# Fitting a nanobody to a VapC ribonuclease

This site asks a binder to cover nonpolar side chains while accommodating charges right beside them. The target, a VapC toxin family PIN domain ribonuclease from Burkholderiales, presents helices bearing leucines, a phenylalanine and a tryptophan, bordered by an aspartate, arginines and a polar loop.

Target sequence: MVADSGPLLALFNSADHWHLRVLGWLQANAQATLLTTWPVLTEVCALLTRRVGNAAALDFLRWGQRGGFTLDAPTPQALPDALAQVLQISERFHDLPFDLADASVAQAAARLGLRHGWALRHVLRDGWLS

Starting nanobody: QVQLQESGGGLVQAGDSLRLSCTTSGSSFGLMRMGWFRQAPGEEREFGASINLYLRTNYADSVKGRFTISRDNAKNTVYLQMNSLKAEDTAVYYCAAGFDLSSTLESEYDYWGQGTQVTVSS

In silico complex, binder last:
Amino acid sequence: MVADSGPLLALFNSADHWHLRVLGWLQANAQATLLTTWPVLTEVCALLTRRVGNAAALDFLRWGQRGGFTLDAPTPQALPDALAQVLQISERFHDLPFDLADASVAQAAARLGLRHGWALRHVLRDGWLS
Amino acid sequence: QVQLQESGGGLVQAGDSLRLSCTTSGSSFGLMRMGWFRQAPGEEREFGASINLYLRTNYADSVKGRFTISRDNAKNTVYLQMNSLKAEDTAVYYCAAGFDLSSTLESEYDYWGQGTQVTVSS
Repeated sequence: MVADSGPLLALFNSADHWHLRVLGWLQANAQATLLTTWPVLTEVCALLTRRVGNAAALDFLRWGQRGGFTLDAPTPQALPDALAQVLQISERFHDLPFDLADASVAQAAARLGLRHGWALRHVLRDGWLS
Repeated sequence: QVQLQESGGGLVQAGDSLRLSCTTSGSSFGLMRMGWFRQAPGEEREFGASINLYLRTNYADSVKGRFTISRDNAKNTVYLQMNSLKAEDTAVYYCAAGFDLSSTLESEYDYWGQGTQVTVSS
């Protein structure tokens, strides 16, 4: 399952309206493998630092280092194609609040054939990227 | 920034029960693996028990069946229920927190409390 920034932010901010719901989902889905992207990491760390404090961003990274999520990292040979796909997706949605983190999740999901993403509005599993 | 505070230690008689508590500051408690370690005078700190975010537990053989670890995510608190206490259980008990799913190694815990003394007299 590819995780975007929303659920990851909610996990590491106990004041987030979604915190307990996202945590409860994670606890109920122990077998789920969370995959995310470097742009998502950058966004989550920046927002956690601003909203909670640097300690929360470091805890997020520790969680990932210890297996909380895995990173989608293209090989050097695949990087030009991955970048081209991110650009193509970003151009397709240029009129929307659709940033690099969103594009990276969409690219990873398409490349891996994943139909469902983990987003705040998908706690009930309505579909990926919706 | 995460801070751990133990409570509930004291002096008891062999065969008695005690319940230790550890409260956690910060926003990451629900994701953490919480653990209890202990250190008797002149000995190295040893693993006692742990509970992860999925509520899966591990116990050292020396306490299995007598100690029970549990957590309350709403109160950011982990508990150690210690039953049938023995003189050998006399130690400083430390609360610890980390993000590994199943580790008994103290090097894999990122945050530590100051400890609480448990003394079991015969």

Nothing here is measured: all structures and outcomes are computed predictions. Residues are numbered sequentially along each chain, not by an antibody scheme. Every mutation is made in the binder, on the best design so far, called the template.

## 1. p.Ser27Arg and p.Tyr54Gly

Ser27, in the binder's CDR1 loop, hydrogen-bonds to the backbone of target Phe12 and lies against Asn13 and Ser14. Tyr54, in CDR2, rests on target Gln27 and Ala30. Compared with the template, the variant is predicted to bind far worse and is dropped.

The model cannot place it reliably. Crowding at position 27, loss of the ring at 54, or both could be responsible.

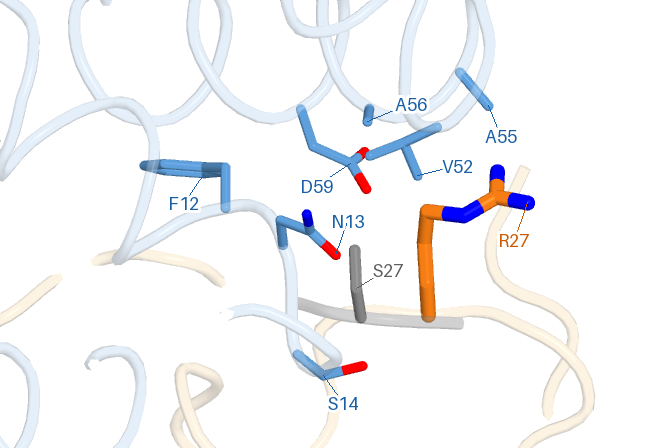
Close-up of p.Ser27Arg, with the old side chain gray, the new one orange and target residues, including Phe12, Asn13 and Ser14, blue. Each close-up shows one of several predicted models, with close polar atoms joined by dashes; only those that persist from model to model count as bonds in the text.

## 2. p.Tyr54Phe and p.Tyr111Arg

Binder Tyr54 touches target Gln27 and Ala30, while Tyr111, in CDR3, hydrogen-bonds to target Asp59 and Arg62. Grafting both mutations onto the template loosens its predicted grip, so neither is kept.

The binding geometry is uncertain. Target Arg62 might repel the new arginine, but the two effects cannot be separated.

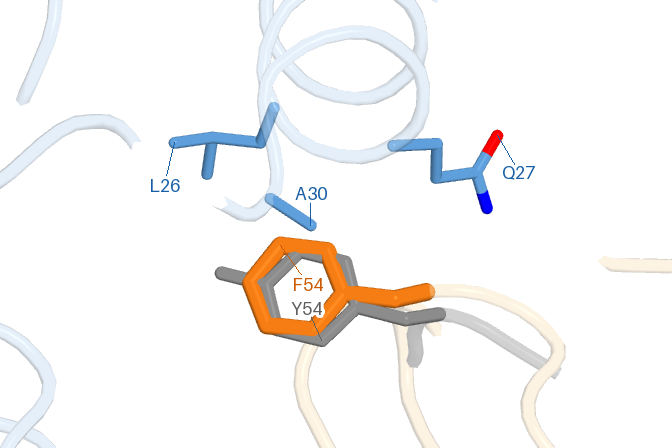
The p.Tyr54Phe mutation beside target Leu26, Gln27 and Ala30.

## 3. p.Phe99Arg

Phe99, in CDR3, nestles among target Asp59, Arg62, Trp63 and Arg66. With arginine in its place, the nanobody is expected to bind far worse, and the template stands.

No dependable complex emerges. The mutation probably sacrifices aromatic packing while bringing positive charge toward the target's arginines.

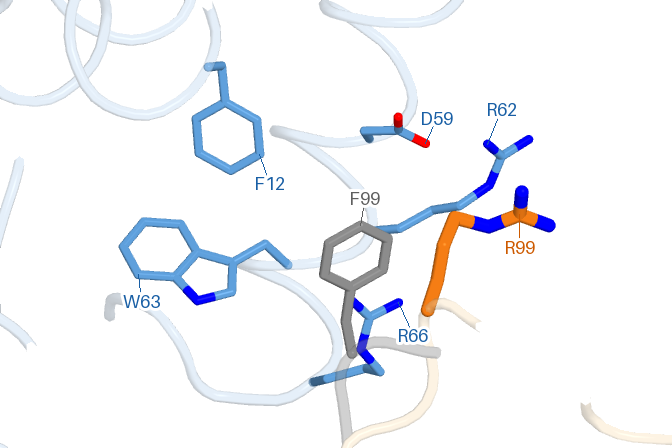
The p.Phe99Arg mutation with target Phe12, Asp59, Arg62, Trp63 and Arg66.

## 4. p.Ser28Arg

Binder Ser28 touches target Asp59 and hydrogen-bonds to it. The predicted effect of p.Ser28Arg on binding is unfavorable, so serine stays.

Arginine could in principle pair with the aspartate, but the model settles on no reliable arrangement. The position may lack room for a long side chain.

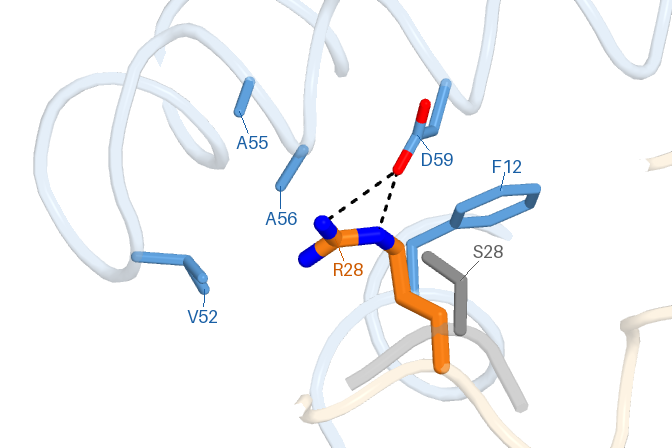
The p.Ser28Arg mutation near target Phe12, Val52 and Asp59.

## 5. p.Ser27Gly

Binder Ser27 sits against the target's Asn13–Ser14 loop and bonds to the Phe12 backbone. Set against the template, the glycine variant has about equivalent computed binding and is not adopted.

Gly27 only grazes target Leu11, Ser14 and His19. Packing also lapses between binder Ser28 and target Asp59, and between binder Asp100 and target Arg66. The serine's hydrogen bond appears dispensable.

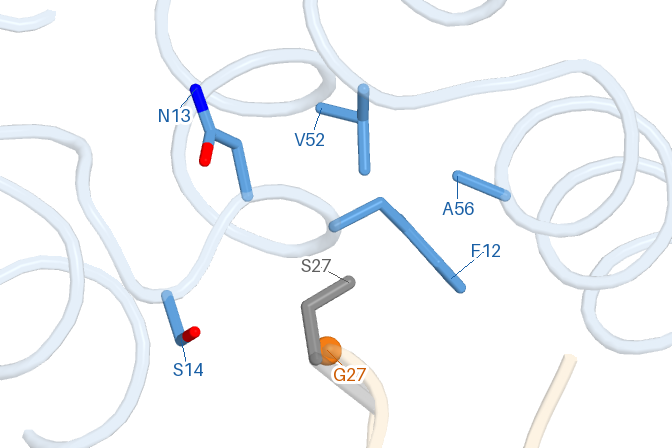
The p.Ser27Gly mutation beside target Phe12, Asn13 and Ser14.

## 6. p.Ser27Asp and p.Leu31Val

Binder Ser27 bonds to the target's Phe12 backbone, and Leu31, also in CDR1, contacts target Leu11, Phe12, Leu23 and Trp63. Adding both mutations greatly improves the modelled grip. This variant becomes the template.

Asp27 hydrogen-bonds to the backbone and side chain of target Ser14 and touches Asn13 and Val52. Val31 retains target Leu11, Phe12 and Trp63. Binder Ser28 gains contact with target Phe12, while binder Tyr54 leaves target Gln27. The carboxylate may suit the loop's hydrogen-bond donors, or the shorter valine may let CDR1 seat better. Neither is tested alone.

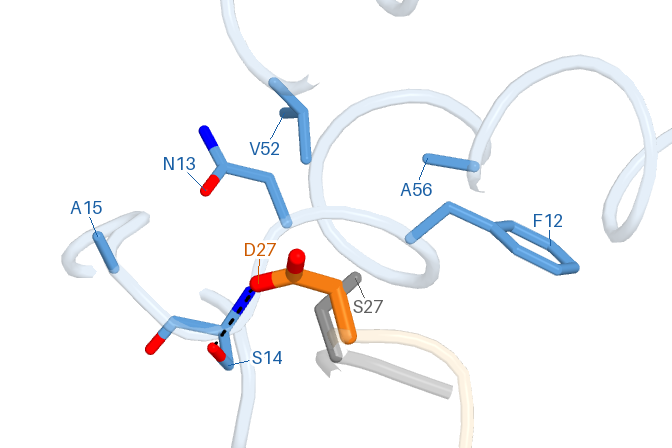
The p.Ser27Asp mutation with target Phe12, Asn13, Ser14 and Val52.

## 7. p.Gly26Arg and p.Gly30Leu

These CDR1 glycines scarcely meet the target: Gly26 brushes its Ser14, and Gly30 its Leu23. With both replaced, the nanobody is predicted to bind better, and both mutations carry forward.

Arg26 forms a salt bridge with target Asp59, though close to the like charge of Arg62. Leu30 reaches target Leu11, His19, Leu20 and Leu23, and binder Tyr54 regains target Gln27. Charge pairing and newly buried nonpolar surface could each contribute.

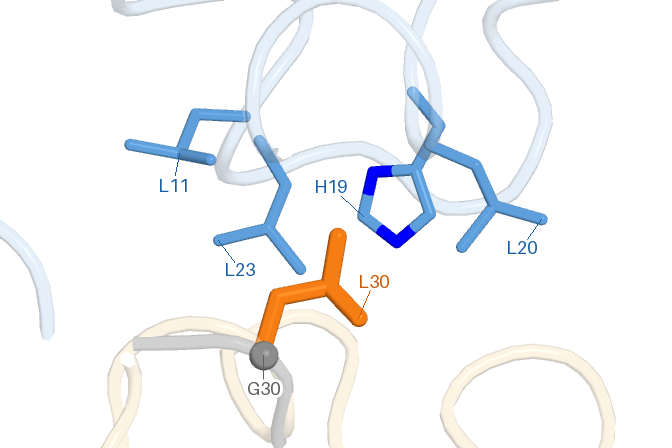
The p.Gly30Leu mutation with target Leu11, His19, Leu20 and Leu23.

## 8. p.Arg33Leu

Arg33, in CDR1, has no lasting contact with the target. The computed effect of p.Arg33Leu on binding is favorable, and it joins the template.

Leu33 makes no lasting contact either. A salt bridge seen in the starting design, from binder Asp100 to target Arg66, reappears. Direct contacts do not explain the gain, which may come through loop shape or reduced positive charge.

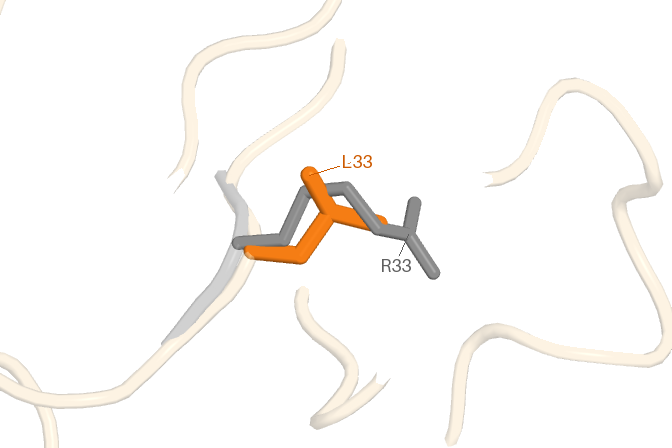
The p.Arg33Leu mutation, with no target residue near enough to draw.

## 9. p.Tyr54Phe and p.Phe99Leu

Binder Tyr54 now covers target Leu26, Gln27 and Ala30, while binder Phe99 meets target Asp59, Arg62, Trp63 and Arg66. Against the template, this variant's predicted binding is far worse. It is discarded.

Phe54 keeps the tyrosine's partners, but Leu99 falls short of target Arg66. Binder Tyr111 stops resting on target Asp59, and binder Leu53 picks up target Leu23. The lost ring at 99 is the likelier cause, although the missing hydroxyl at 54 cannot be excluded.

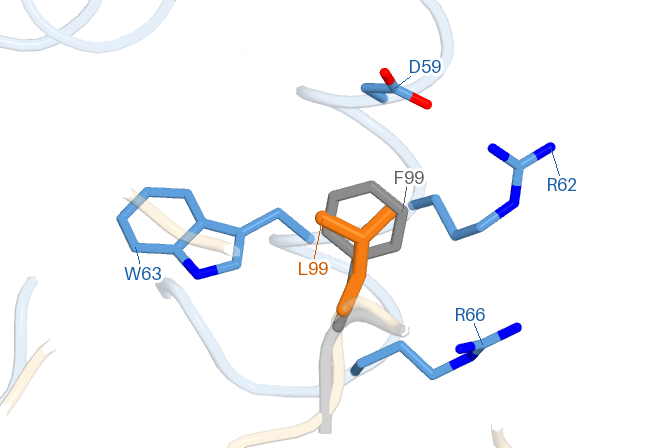
The p.Phe99Leu mutation among target Asp59, Arg62, Trp63 and Arg66.

## 10. p.Val31Tyr and p.Asp110Thr

Binder Val31 sits against target Leu11, Phe12 and Trp63. Asp110, in CDR3, initially paired with target Arg66 but now only skims Arg62. Introducing both mutations sharply loosens the predicted grip, so the template remains.

The new contacts cannot be assigned with confidence. Tyrosine may be too large for the valine's niche, and losing a negative charge near the target's arginines may also hurt.

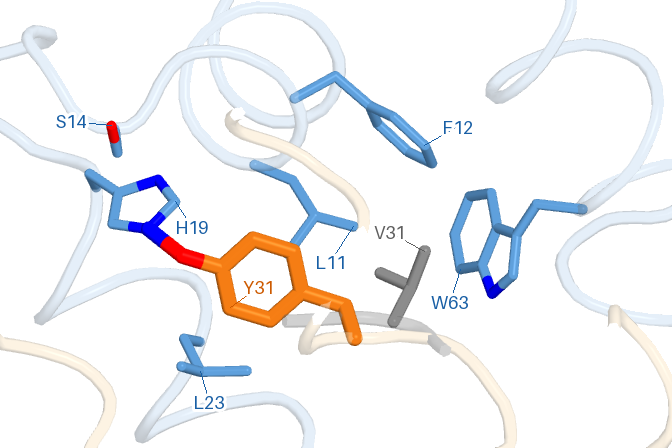
The p.Val31Tyr mutation near target Leu11, Phe12, Leu23 and Trp63.

## 11. p.Asp27Ser and p.Asp110Asn

Binder Asp27 bonds to target Ser14 and touches Val52, while binder Asp110 lies at the fringe of target Arg62. With both mutations in place, expected binding is about the same. Neither is retained.

Ser27 returns to the target's Phe12 backbone, and Asn110 stays marginal. Unless the effects cancel, neither charge is essential, which hints that valine mattered more than aspartate in variant 6.

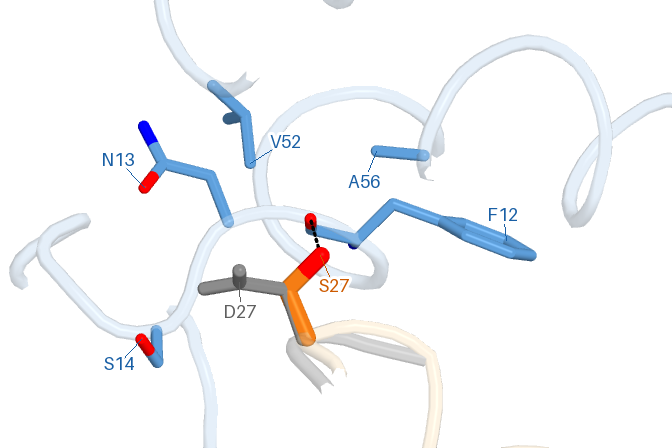
The p.Asp27Ser mutation beside target Phe12, Ser14 and Val52.

## 12. p.Asp27Trp and p.Tyr54Asn

Binder Asp27 engages target Ser14 and Val52, and binder Tyr54 spans target Leu26, Gln27 and Ala30. The modelled effect of this pair on binding is unfavorable, and it is set aside.

Trp27 lies across target Val52, Ala55 and Ala56 and hydrogen-bonds to Asp59, whereas Asn54 hardly reaches the tyrosine's partners. Lost packing at 54 may outweigh the new contacts, though tryptophan could carry its own cost.

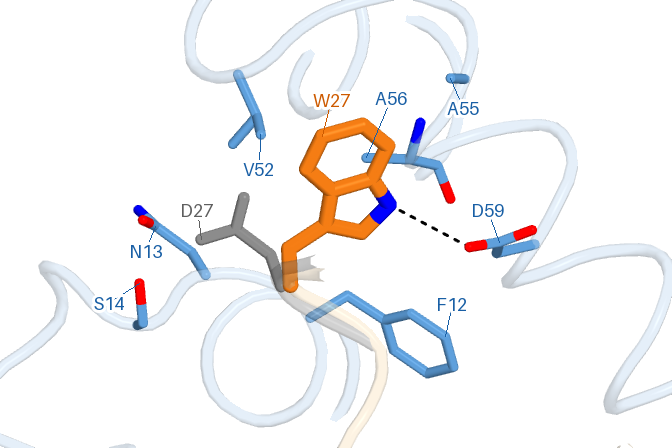
The p.Asp27Trp mutation with target Val52, Ala55, Ala56 and Asp59.

## 13. p.Ser28Ala

Binder Ser28 contacts target Phe12 and Asp59, hydrogen-bonding to the latter. The alanine variant is judged about equivalent to the template in predicted binding, so serine stays.

Ala28 keeps both neighbors without the hydrogen bond. Together with the arginine result, this suggests that small size matters more here than the hydroxyl.

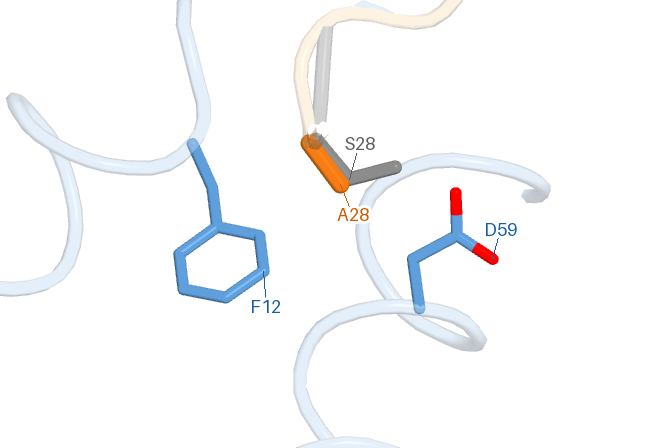
The p.Ser28Ala mutation beside target Phe12 and Asp59.

## 14. p.Tyr54Gly

Binder Tyr54 lies over target Leu26, Gln27 and Ala30. Putting glycine here greatly weakens the computed grip, and tyrosine is retained.

Gly54 makes only glancing contact with target Gln27. This single mutation shows that the side chain matters in the model, probably by covering the end of that target helix. Its loss could also account for variant 1, leaving the effect of Arg27 unresolved.

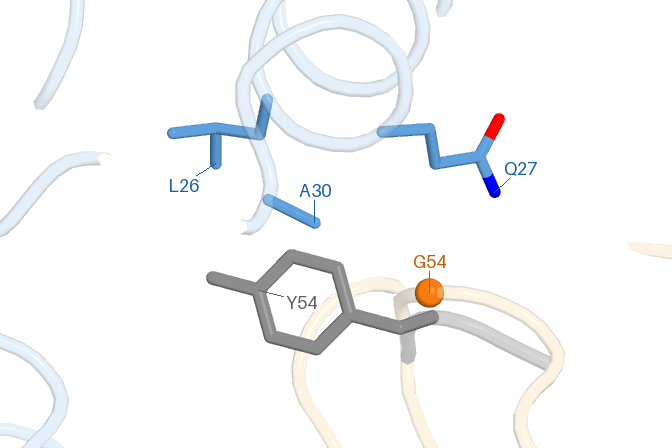
The p.Tyr54Gly mutation with target Leu26, Gln27 and Ala30.

## 15. p.Tyr111Phe

Binder Tyr111 leans on target Asp59 and hydrogen-bonds to it and to Arg62. With phenylalanine in place, the nanobody is predicted to bind about as well. The template is unchanged.

Phe111 loses the hydrogen bonds and touches both residues only lightly. Those bonds may bring little net benefit, since water can also satisfy such charged groups.

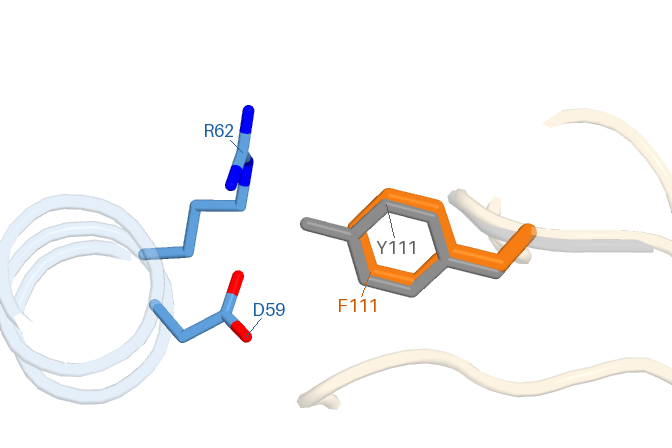
The p.Tyr111Phe mutation beside target Asp59 and Arg62.

## 16. p.Val31Ile and p.Tyr111Gln

Binder Val31 meets target Leu11, Phe12 and Trp63, and binder Tyr111 bridges target Asp59 and Arg62. The binding prediction for this pair is unfavorable, so neither advances.

Ile31 keeps the valine's partners, while Gln111 has no persistent target contact. Since the hydroxyl at 111 seems expendable, the cost may lie in losing that ring, in the extra bulk at 31, or in both.

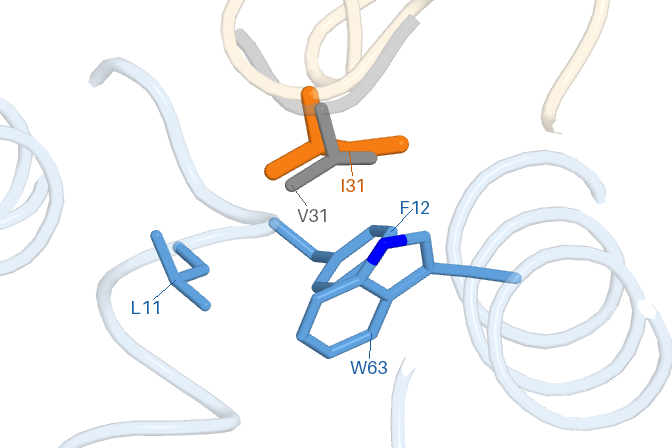
The p.Val31Ile mutation with target Leu11, Phe12 and Trp63.

## 17. p.Leu30Pro and p.Phe99Leu

Binder Leu30 covers target His19, Leu20 and Leu23, and binder Phe99 lies among target Asp59, Arg62, Trp63 and Arg66. Relative to the template, modelled binding is worse. The variant is dropped.

Pro30 retains only target His19, and Leu99 again misses Arg66. Binder Asp27 loses its bond to the target's Ser14 backbone, while binder Val31 and Tyr111 lose packing against target Trp63 and Asp59, respectively. Proline may distort CDR1, but either mutation could contribute.

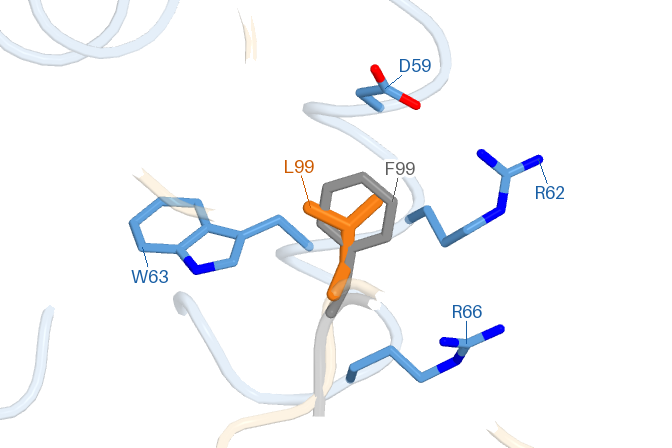
The p.Phe99Leu mutation near target Asp59, Arg62, Trp63 and Arg66.

## 18. p.Val31Leu and p.Asp110Leu

Binder Val31 contacts target Leu11, Phe12 and Trp63, while binder Asp110 just brushes target Arg62. Grafting both leucines onto the template greatly loosens its predicted grip, and neither is kept.

Leu31 has the valine's partners, and Leu110 settles against target Arg62. However, binder Leu30, Tyr54 and Tyr111 lose packing against target Leu20, Leu26 and Asp59, respectively. A longer side chain at 31 may prop the interface apart, consistent with the other variants there, although Leu110 may share responsibility.

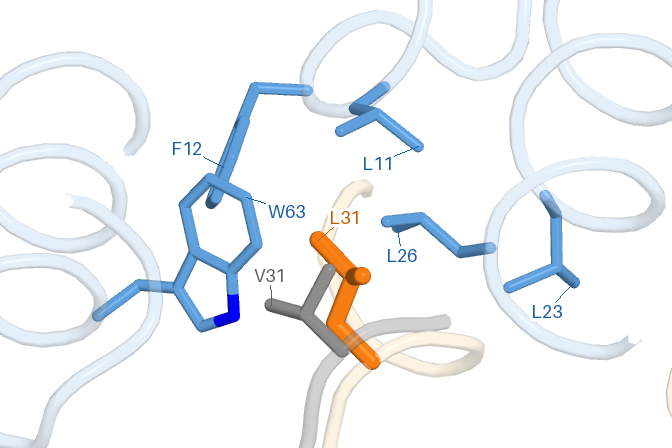
The p.Val31Leu mutation with target Leu11, Phe12, Leu23, Leu26 and Trp63.

## The resulting design

The best design is variant 8, carrying p.Gly26Arg, p.Ser27Asp, p.Gly30Leu, p.Leu31Val and p.Arg33Leu. It is predicted to bind far better than the starting nanobody, with a confidently modelled interface.

Final sequence: QVQLQESGGGLVQAGDSLRLSCTTSRDSFLVMLMGWFRQAPGEEREFGASINLYLRTNYADSVKGRFTISRDNAKNTVYLQMNSLKAEDTAVYYCAAGFDLSSTLESEYDYWGQGTQVTVSS

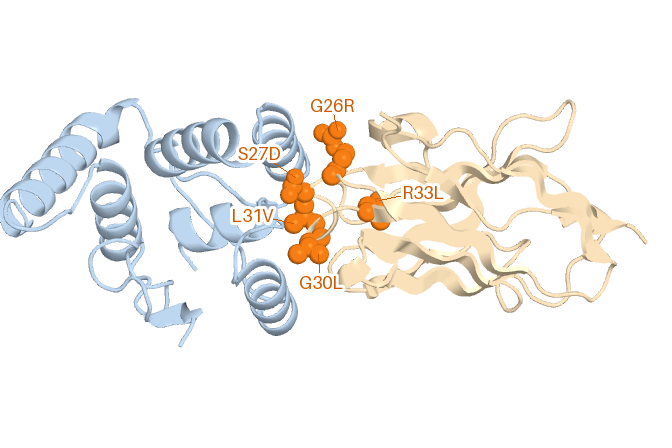
The whole final complex, with the target pale blue, the binder pale orange and side chains that differ from the start as orange spheres.

## What this target wants from a binder

The predictions favor closely fitted nonpolar and aromatic side chains. Binder Tyr54 covers target Leu26, Gln27 and Ala30, and binder Phe99 lies against target Trp63 and its charged neighbors. In CDR1, the favored combination sets a compact valine at 31 against target Leu11, Phe12 and Trp63, a leucine at 30 against target His19, Leu20 and Leu23, and an arginine at 26 beside target Asp59. Evidence for these three comes only from paired mutations. Away from the contact surface, leucine is preferred to arginine at 33.

Individual hydrogen bonds appear less important. Position 27 seems to tolerate several small residues, 28 accepts serine or alanine, and 111 accepts tyrosine or phenylalanine. The predictions argue most directly against glycine at 54 and arginine at 28 or 99. With less certainty, they also discourage enlarging 31, placing proline at 30, removing the rings at 99 or 111, and putting threonine or leucine at 110.